# Substitutions in a minibinder against a Haloferax oxidoreductase protein

The target was the oxidoreductase molybdopterin-binding domain-containing protein from Haloferax.

Target sequence: MHAQHDRSRPVTPLSESILVCGDSRASLTGPELRRLPAEDRTVTVACASGTRHTATWTGVPVLDLFADAGLDDETTHLLVESADGYRVCIDVYAALDAVVAYARDGTPIGEEHGYETRFIAPDVDGSRTVKDVRAVEALALDPATDPESLEDIFKKP

Starting binder sequence: NELTGKERAEAEKKYIEYQGYLGRQFELLKKSLEYQKPMSEAEAKRFVADAEEGLAKAKTAEELEETFKGVRRTFLRKVLAKKNQ

Modelled complex:
């Protein structure tokens, strides 16, 4: 059984490019993002109210996102930034299981929500997912560096 | 042998804190092993067992760091190698 591809998947326009920083830097426009392999992730997200929602998110896996930029084997974290400056630093182990999603339950995110993309993974808490992804940077942090010192999580209501 | 009692207590506290941190990191790594499947099930079991043994043998925070750095690098190399096949 070869790579699954879904020709009927919704086309998701992106307003801005996504900067991917690995061994080198690559800028991915919406069309470029859509040409990368896509996978589904069924994720249950707990919102601040404690309500839980399970949905299937379609998007580009992190490993494919870094196809051109390159992901180094010394990587410890991914720094993921929203267009509005919200920024989280996610352990590489959880981040490898993430997608940059552009559709939710088969519908383009931008058609039903106030954002177009979402960095989301099964092992990343919903409050730490990133909407309207602007940048994804691979970091090799020294153990003395506090990953939270790189974050900016107070910009989102 | 040249450490004071206070210095030994500080080193032990640092070791315990870092061991706790790496334990959490190692749990995340094990979950990602199951998802990414970068090696066979038998290889994964041996990899985990070897990592656990190495971490248990580490006597200082520095030794913990060096051991886990090797564990992380091996994991990532396997994930990247599988992707490029």
């Amino acid at each position: 059984m070869h790579a699954q591809h879904d020709r009927s998947r919704p086309v998701t326009p992106l307003s801005e490019s996504i900067l991917v920083c690995g061994d080198s830097r690559a800028s991915l426009t919406g069309p470029e993002l859509r040409r990368l392999p896509a996978e589904d992730r069924t994720v249950t997200v707990a919102c601040a109210s404690g309500t839980r929602h399970t949905a299937t998110w379609t998007g580009v896996p992190v490993l494919d996102l870094f196809a051109d930029a390159g992901l180094d084997d010394e990587t410890t974290h991914l720094l993921v930034e929203s267009a509005d400056g919200y920024r989280v630093c996610i352990d590489v182990y959880a981040a490898l299981d993430a997608v940059v999603a552009y559709a939710r339950d088969g519908t383009p995110i931008g058609e039903e929500h106030g954002y177009e993309t979402r960095f989301i993974a099964p092992d990343v808490d919903g409050s730490r997912t990133v909407k309207d992804v602007r940048a994804v940077e691979a970091l090799a942090l020294d153990p003395a560096t506090d990953p939270e010192s790189l974050e900016d999580i107070f910009k989102k209501p | 042998n040249e450490l004071t009692g206070k210095e030994r207590a500080e080193a032990e506290k640092k070791y315990i804190e870092y061991q706790g941190y790496l334990g959490r990191q190692f749990e995340l790594l094990k979950k990602s092993l199951e998802y990414q499947k970068p090696m066979s099930e038998a290889e994964a079991k041996r990899f985990v067992a070897d990592a656990e043994e190495g971490l248990a043998k580490a006597k200082t925070a520095e030794e913990l760091e060096e051991t886990f750095k090797g564990v992380r690098r091996t994991f990532l190399r396997k994930v990247l190698a599988k992707k490029n096949q």

All structures and binding effects described here were inferred by computation rather than observed in experiments.

## 1. Q36->W and R72->W

With Q36->W and R72->W introduced into the starting binder, binding was predicted to weaken greatly. Q36, in helix 1, had hydrogen-bonded to target D97 and the backbone of L96, while R72, in helix 3, had rested against target T76 and Y93. The variant could not be placed reliably on the target, so its contacts were unknown. The bulky rings may not have fitted, but neither could be blamed alone. The starting design remained the parent.

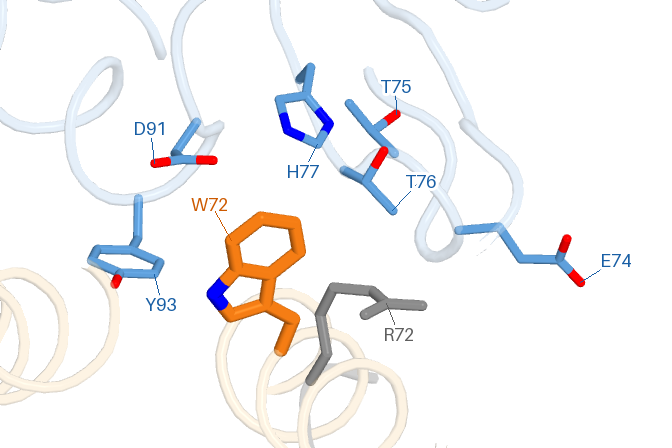
R72->W near target T75, T76 and Y93, with the old side chain in gray, the new one in orange and target residues in blue. Dashes in these pictures mark polar contacts in a single prediction; the description keeps to bonds found in a majority of the models.

## 2. R73->K and K83->H

The computed verdict on R73->K and K83->H, both in helix 3, was improved binding. K73 kept the salt bridge to target E74 and lay against E74 as well as D73. H83 still touched target L63, but met D64 through a hydrogen bond instead of a salt bridge. Elsewhere, binder K31 gained a salt bridge to target D123. Their separate contributions were unknown, and both substitutions passed into the new parent.

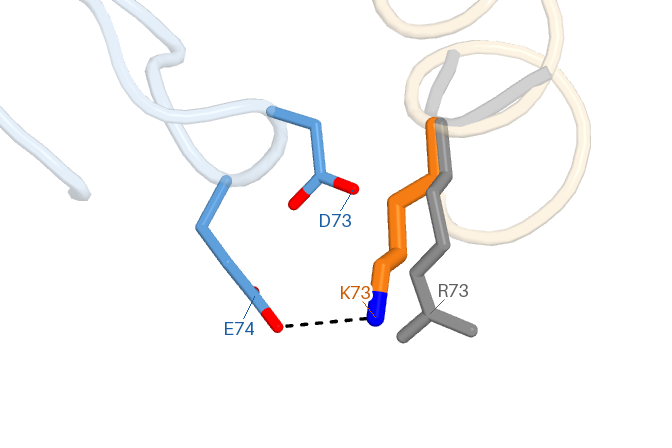
R73->K beside target D73 and E74.

## 3. S32->D and F75->Y

When the binder took on S32->D and F75->Y, its modelled engagement with the target was impaired. S32, in helix 1, had hydrogen-bonded to target D97 and the backbone of Y93. Aspartate lost both bonds and put a negative charge close to D97. In helix 3, Y75 kept the phenylalanine's contact with target Y93 but lost L96. Charge repulsion and poorer packing were both plausible causes, and neither substitution was kept.

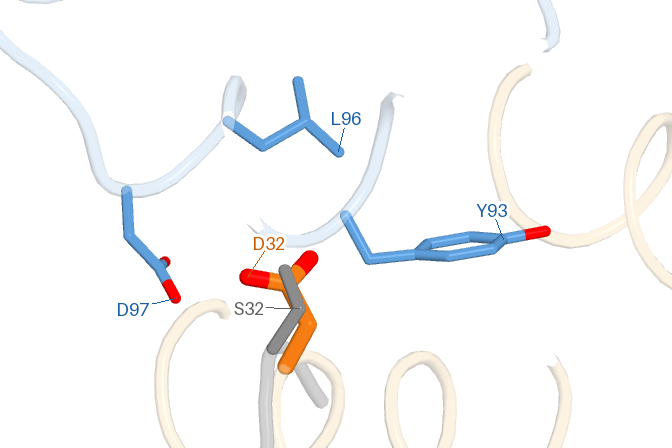
S32->D with target Y93, L96 and D97.

## 4. L80->N

Modelling suggested that, upon L80->N, the binder lost affinity. This helix 3 leucine had nestled against target L71 and D72, whereas asparagine made a hydrogen bond to the L71 backbone. That bond apparently did not repay the lost nonpolar packing, even with a new contact between binder Y21 and target P143. The parent kept L80.

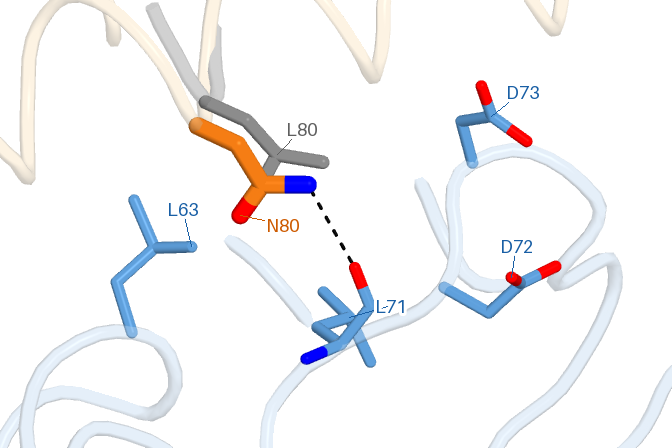
L80->N among target L63, L71, D72 and D73.

## 5. K69->F and V79->L

For the variant with K69->F and V79->L, both in helix 3, binding was expected to be far weaker than the parent's. K69 had only grazed target E74, while F69 reached P143, and L79 added target L96 to the valine's contact with L63. However, binder Q25 lost its packing against target Y93, S32 its hydrogen bond to that residue's backbone, and F75 its contact with target L96. The new contacts may have displaced more useful ones, and the pair was dropped.

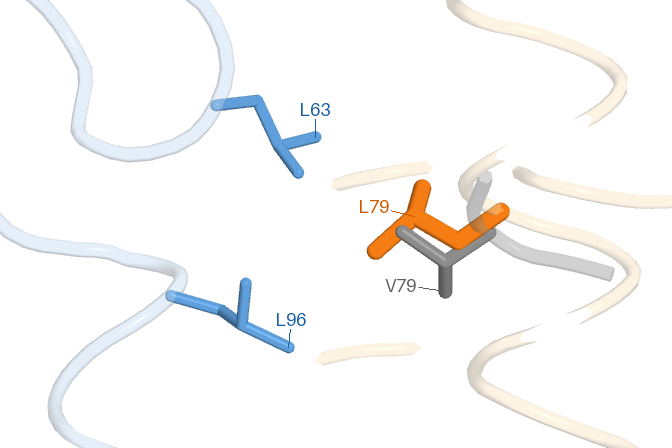
V79->L beside target L63 and L96.

## 6. L76->P

The binder carrying L76->P fell far short of the parent in predicted binding. L76 had sat against target D73 and T75, and no dependable bound arrangement emerged for the variant. Proline lacks the backbone amide hydrogen that a helix relies on, so it probably distorted helix 3. The parent was unchanged.

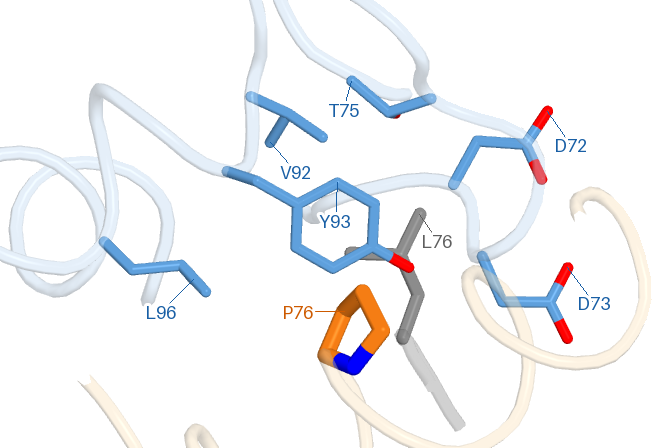
L76->P with nearby target residues, including D73, T75 and V92.

## 7. V79->A

With V79->A introduced, binding was predicted to weaken. Valine had leaned on target L63 from helix 3, and alanine scarcely reached it. This suggested that the hydrophobic patch needed more than a methyl group to cover it, and V79 stayed.

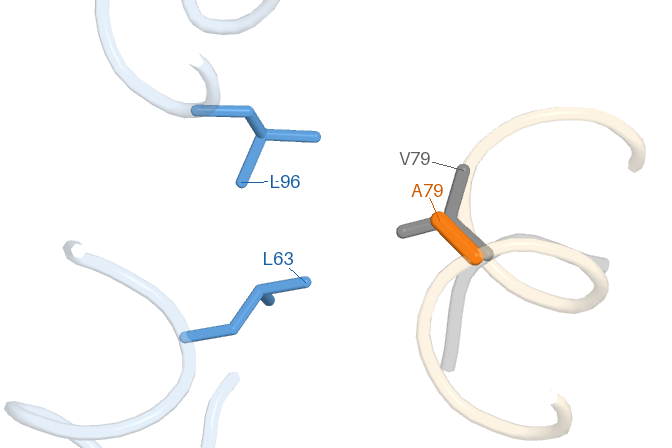
V79->A beside target L63 and L96.

## 8. R72->H and L76->M

The modelled verdict on R72->H and L76->M was improved binding. H72 preserved the arginine's packing against target T76 and Y93, and added hydrogen bonds to Y93 and the backbones of D73 and T75. One turn along helix 3, M76 kept contact with target D73 and exchanged T75 for the hydrophobic V92. Binder Q25 loosened from target Y93, and binder K31 lost its salt bridge to target D123.

A compact polar ring beside a flexible nonpolar chain may have suited this mixed surface, though neither was tested alone. Both joined the parent.

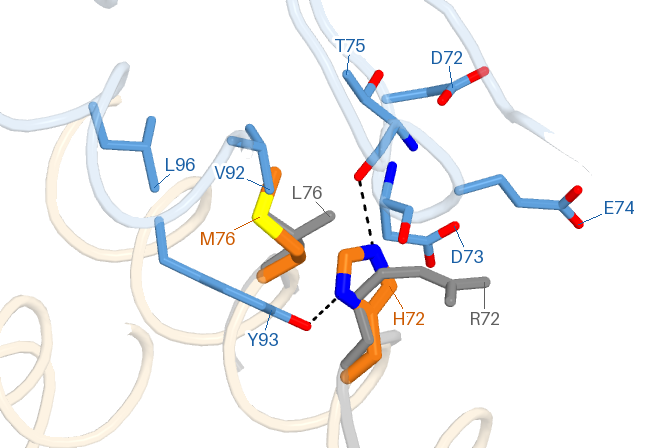
R72->H and L76->M with target residues including D73, T75, V92 and Y93.

## 9. L28->V

When the binder took on L28->V in helix 1, its predicted engagement was about the same. Valine touched target D91 and Y93, as leucine had, and also met A94. Binder Y21 gained a hydrogen bond to target H77, while binder K73 lost packing against target E74. The smaller hydrophobic side chain seemed adequate but offered no clear advantage, so L28 remained.

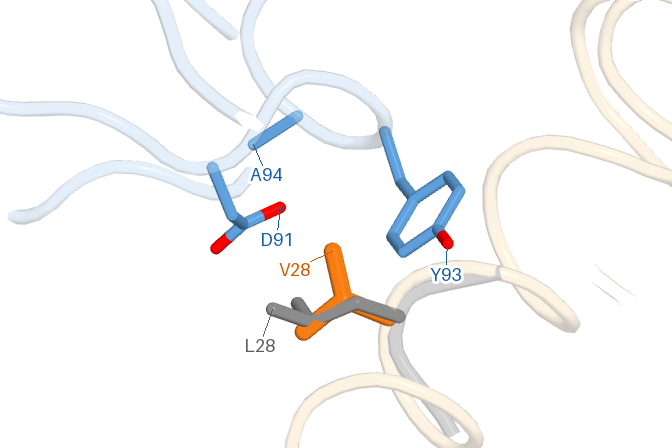
L28->V with target D91, Y93 and A94.

## 10. K31->I

Modelling suggested that, upon K31->I, the binder roughly retained its affinity. In this parent, the helix 1 lysine only brushed target D123, and isoleucine made no lasting contact. Binder Y21 and Q25 gained packing against target P143 and Y93, respectively, while S32 lost its hydrogen bond to target D97. Position 31 appeared peripheral, and the substitution was not carried forward.

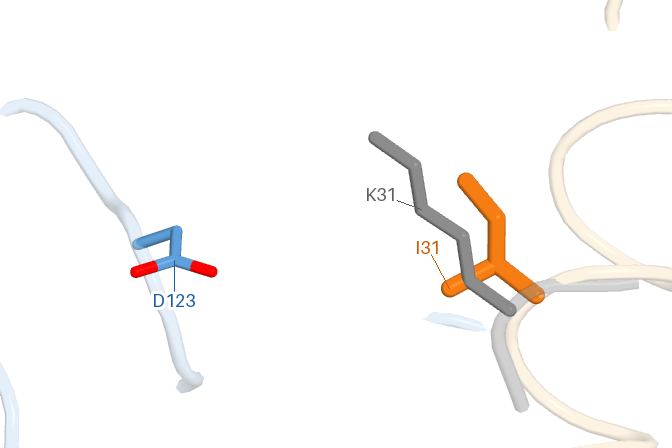
K31->I near target D123.

## 11. Q25->R

For the Q25->R variant, binding was expected to be stronger than the parent's. Glutamine had by now made only faint contact with target D91 and Y93. Arginine reached from helix 1 to form a salt bridge with D91, hydrogen-bond to the target's T76 backbone, and lie against T76 and Y93. Binder Y21 also gained a hydrogen bond to target H77 and contacts with P143 and P147.

This lone substitution accounted for the gain, probably because arginine offered both length and a charge complementary to D91. The variant became the parent.

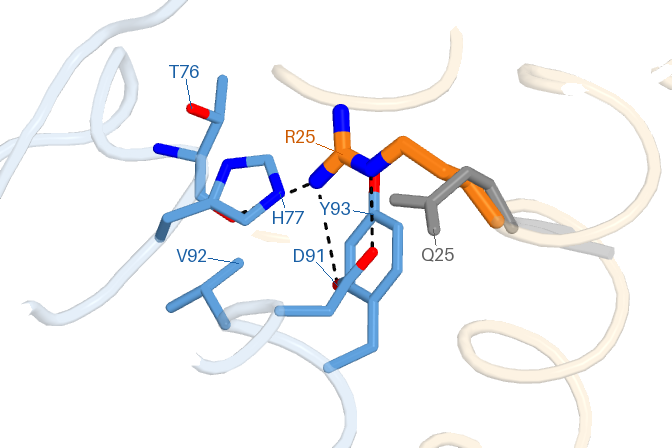
Q25->R with target T76, H77, D91, V92 and Y93.

## 12. R25->V and K73->V

The binder carrying R25->V and K73->V greatly underperformed the parent in computed binding. V25 held none of the arginine's contacts with target T76, D91 and Y93. V73 touched target D73 and E74 but could not form the lysine's salt bridge. Binder Y21 and S32 lost hydrogen bonds and L22 left target P143, although binder K31 regained its bridge to target D123.

Variant 11 suggested that losing R25 explained part of the decline, but the share due to position 73 was unresolved. Both valines were discarded.

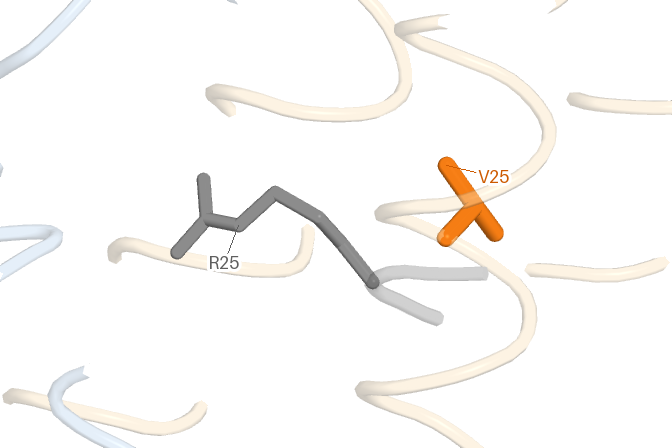
R25->V, with the old binder laid onto the new pose and no target residue close enough to draw.

## 13. A9->E and Y35->R

With A9->E and Y35->R introduced into helix 1, binding was predicted to stay about the same. Position 9 had no persistent target contact in either form. Y35 had hydrogen-bonded to target R41 and rested on R41 and D97. R35 instead formed salt bridges with target D97 and D123 and touched D97 and P122. One set of interactions apparently replaced another of similar worth, and the parent stood.

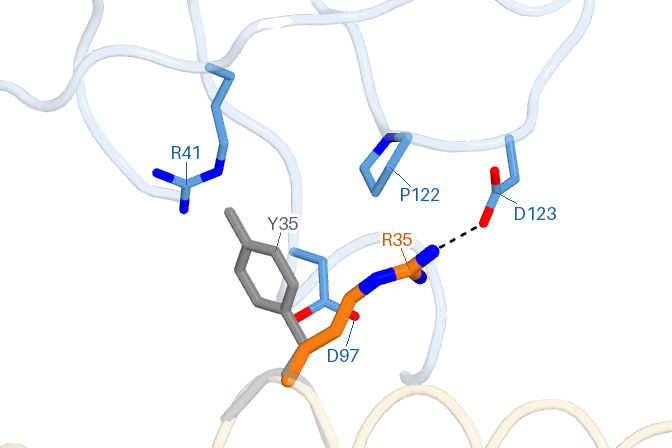
Y35->R among target R41, D97, P122 and D123.

## 14. Y35->K

The predicted verdict on Y35->K was essentially unchanged binding. Lysine gave up target R41 and formed a salt bridge with D97. Binder Q36 gained packing against target L96 but lost its hydrogen bonds, S32 lost its bond to target D97, and binder H72 picked up target E74. As with arginine, the salt bridge seemed to be an even trade, so Y35 was retained.

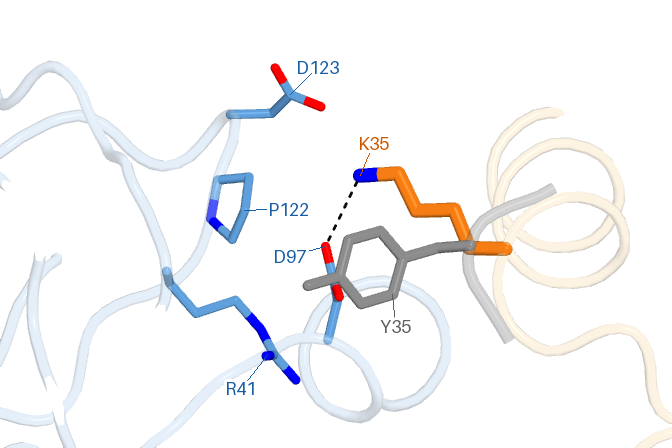
Y35->K among target R41, D97, P122 and D123.

## 15. L22->I and E65->L

When the binder took on L22->I and E65->L, its modelled engagement was roughly preserved. L22 in helix 1 and E65 in helix 3 had both touched target P143. L65 maintained that contact, but I22 did not. Binder Y21 also lost its hydrogen bond to target H77, and L80 its contact with target D72. The contacts did not explain why these losses cost so little. Neither substitution was adopted.

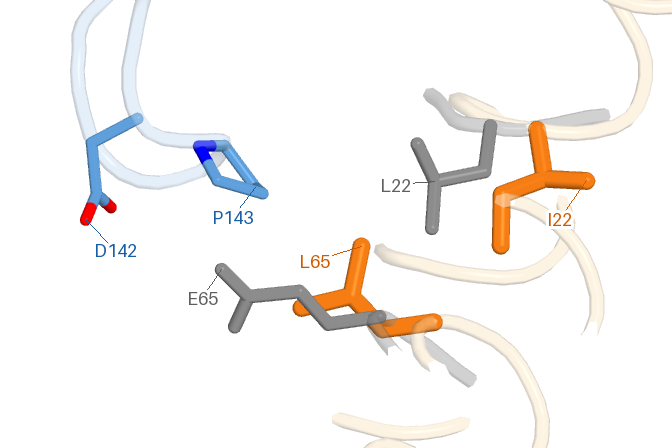
E65->L and L22->I near target D142 and P143.

## The best design and what the target wanted

Variant 11 was the best overall, with predicted binding far better than the starting design's. It carried Q25->R, R72->H, R73->K, L76->M and K83->H.

Final binder sequence: NELTGKERAEAEKKYIEYQGYLGRRFELLKKSLEYQKPMSEAEAKRFVADAEEGLAKAKTAEELEETFKGVHKTFMRKVLAKHNQ

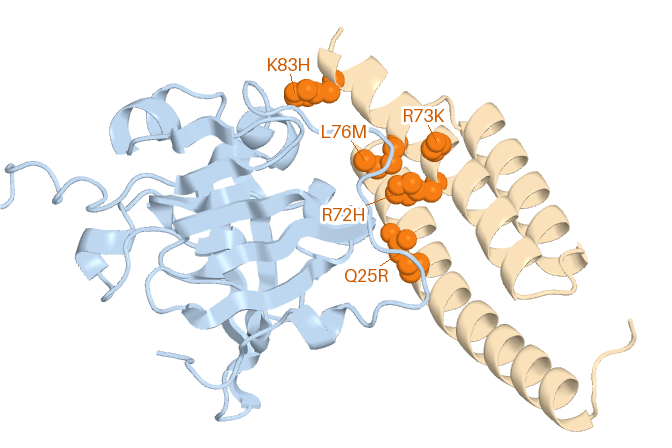
The final complex, with the target in pale blue, the binder in pale orange and side chains that differ from the start as orange spheres.

The predictions favored a binder whose helices 1 and 3 surrounded target Y93, using R25, L28, L29, S32, F68, H72 and F75. They also favored positive side chains facing the target's acids: most clearly binder R25 at D91, with binder K73 and R77 meeting E74 and D73. Binder S32, Q36, H72 and H83 supplied hydrogen bonds, while nonpolar F75, M76, V79 and L80 covered the target surface around L71, V92 and L96. Support for H72, K73, M76 and H83 came only from paired substitutions.

The binder had some latitude at positions 28, 31 and 35 and, in the pairs tested, at 9, 22 and 65. The predictions argued against proline at 76, alanine at 79 and asparagine at 80. They also disfavored four combinations: tryptophans at 36 and 72, valines at 25 and 73, F69 with L79, and Y75 with an aspartate at 32 that faced the like charge of target D97.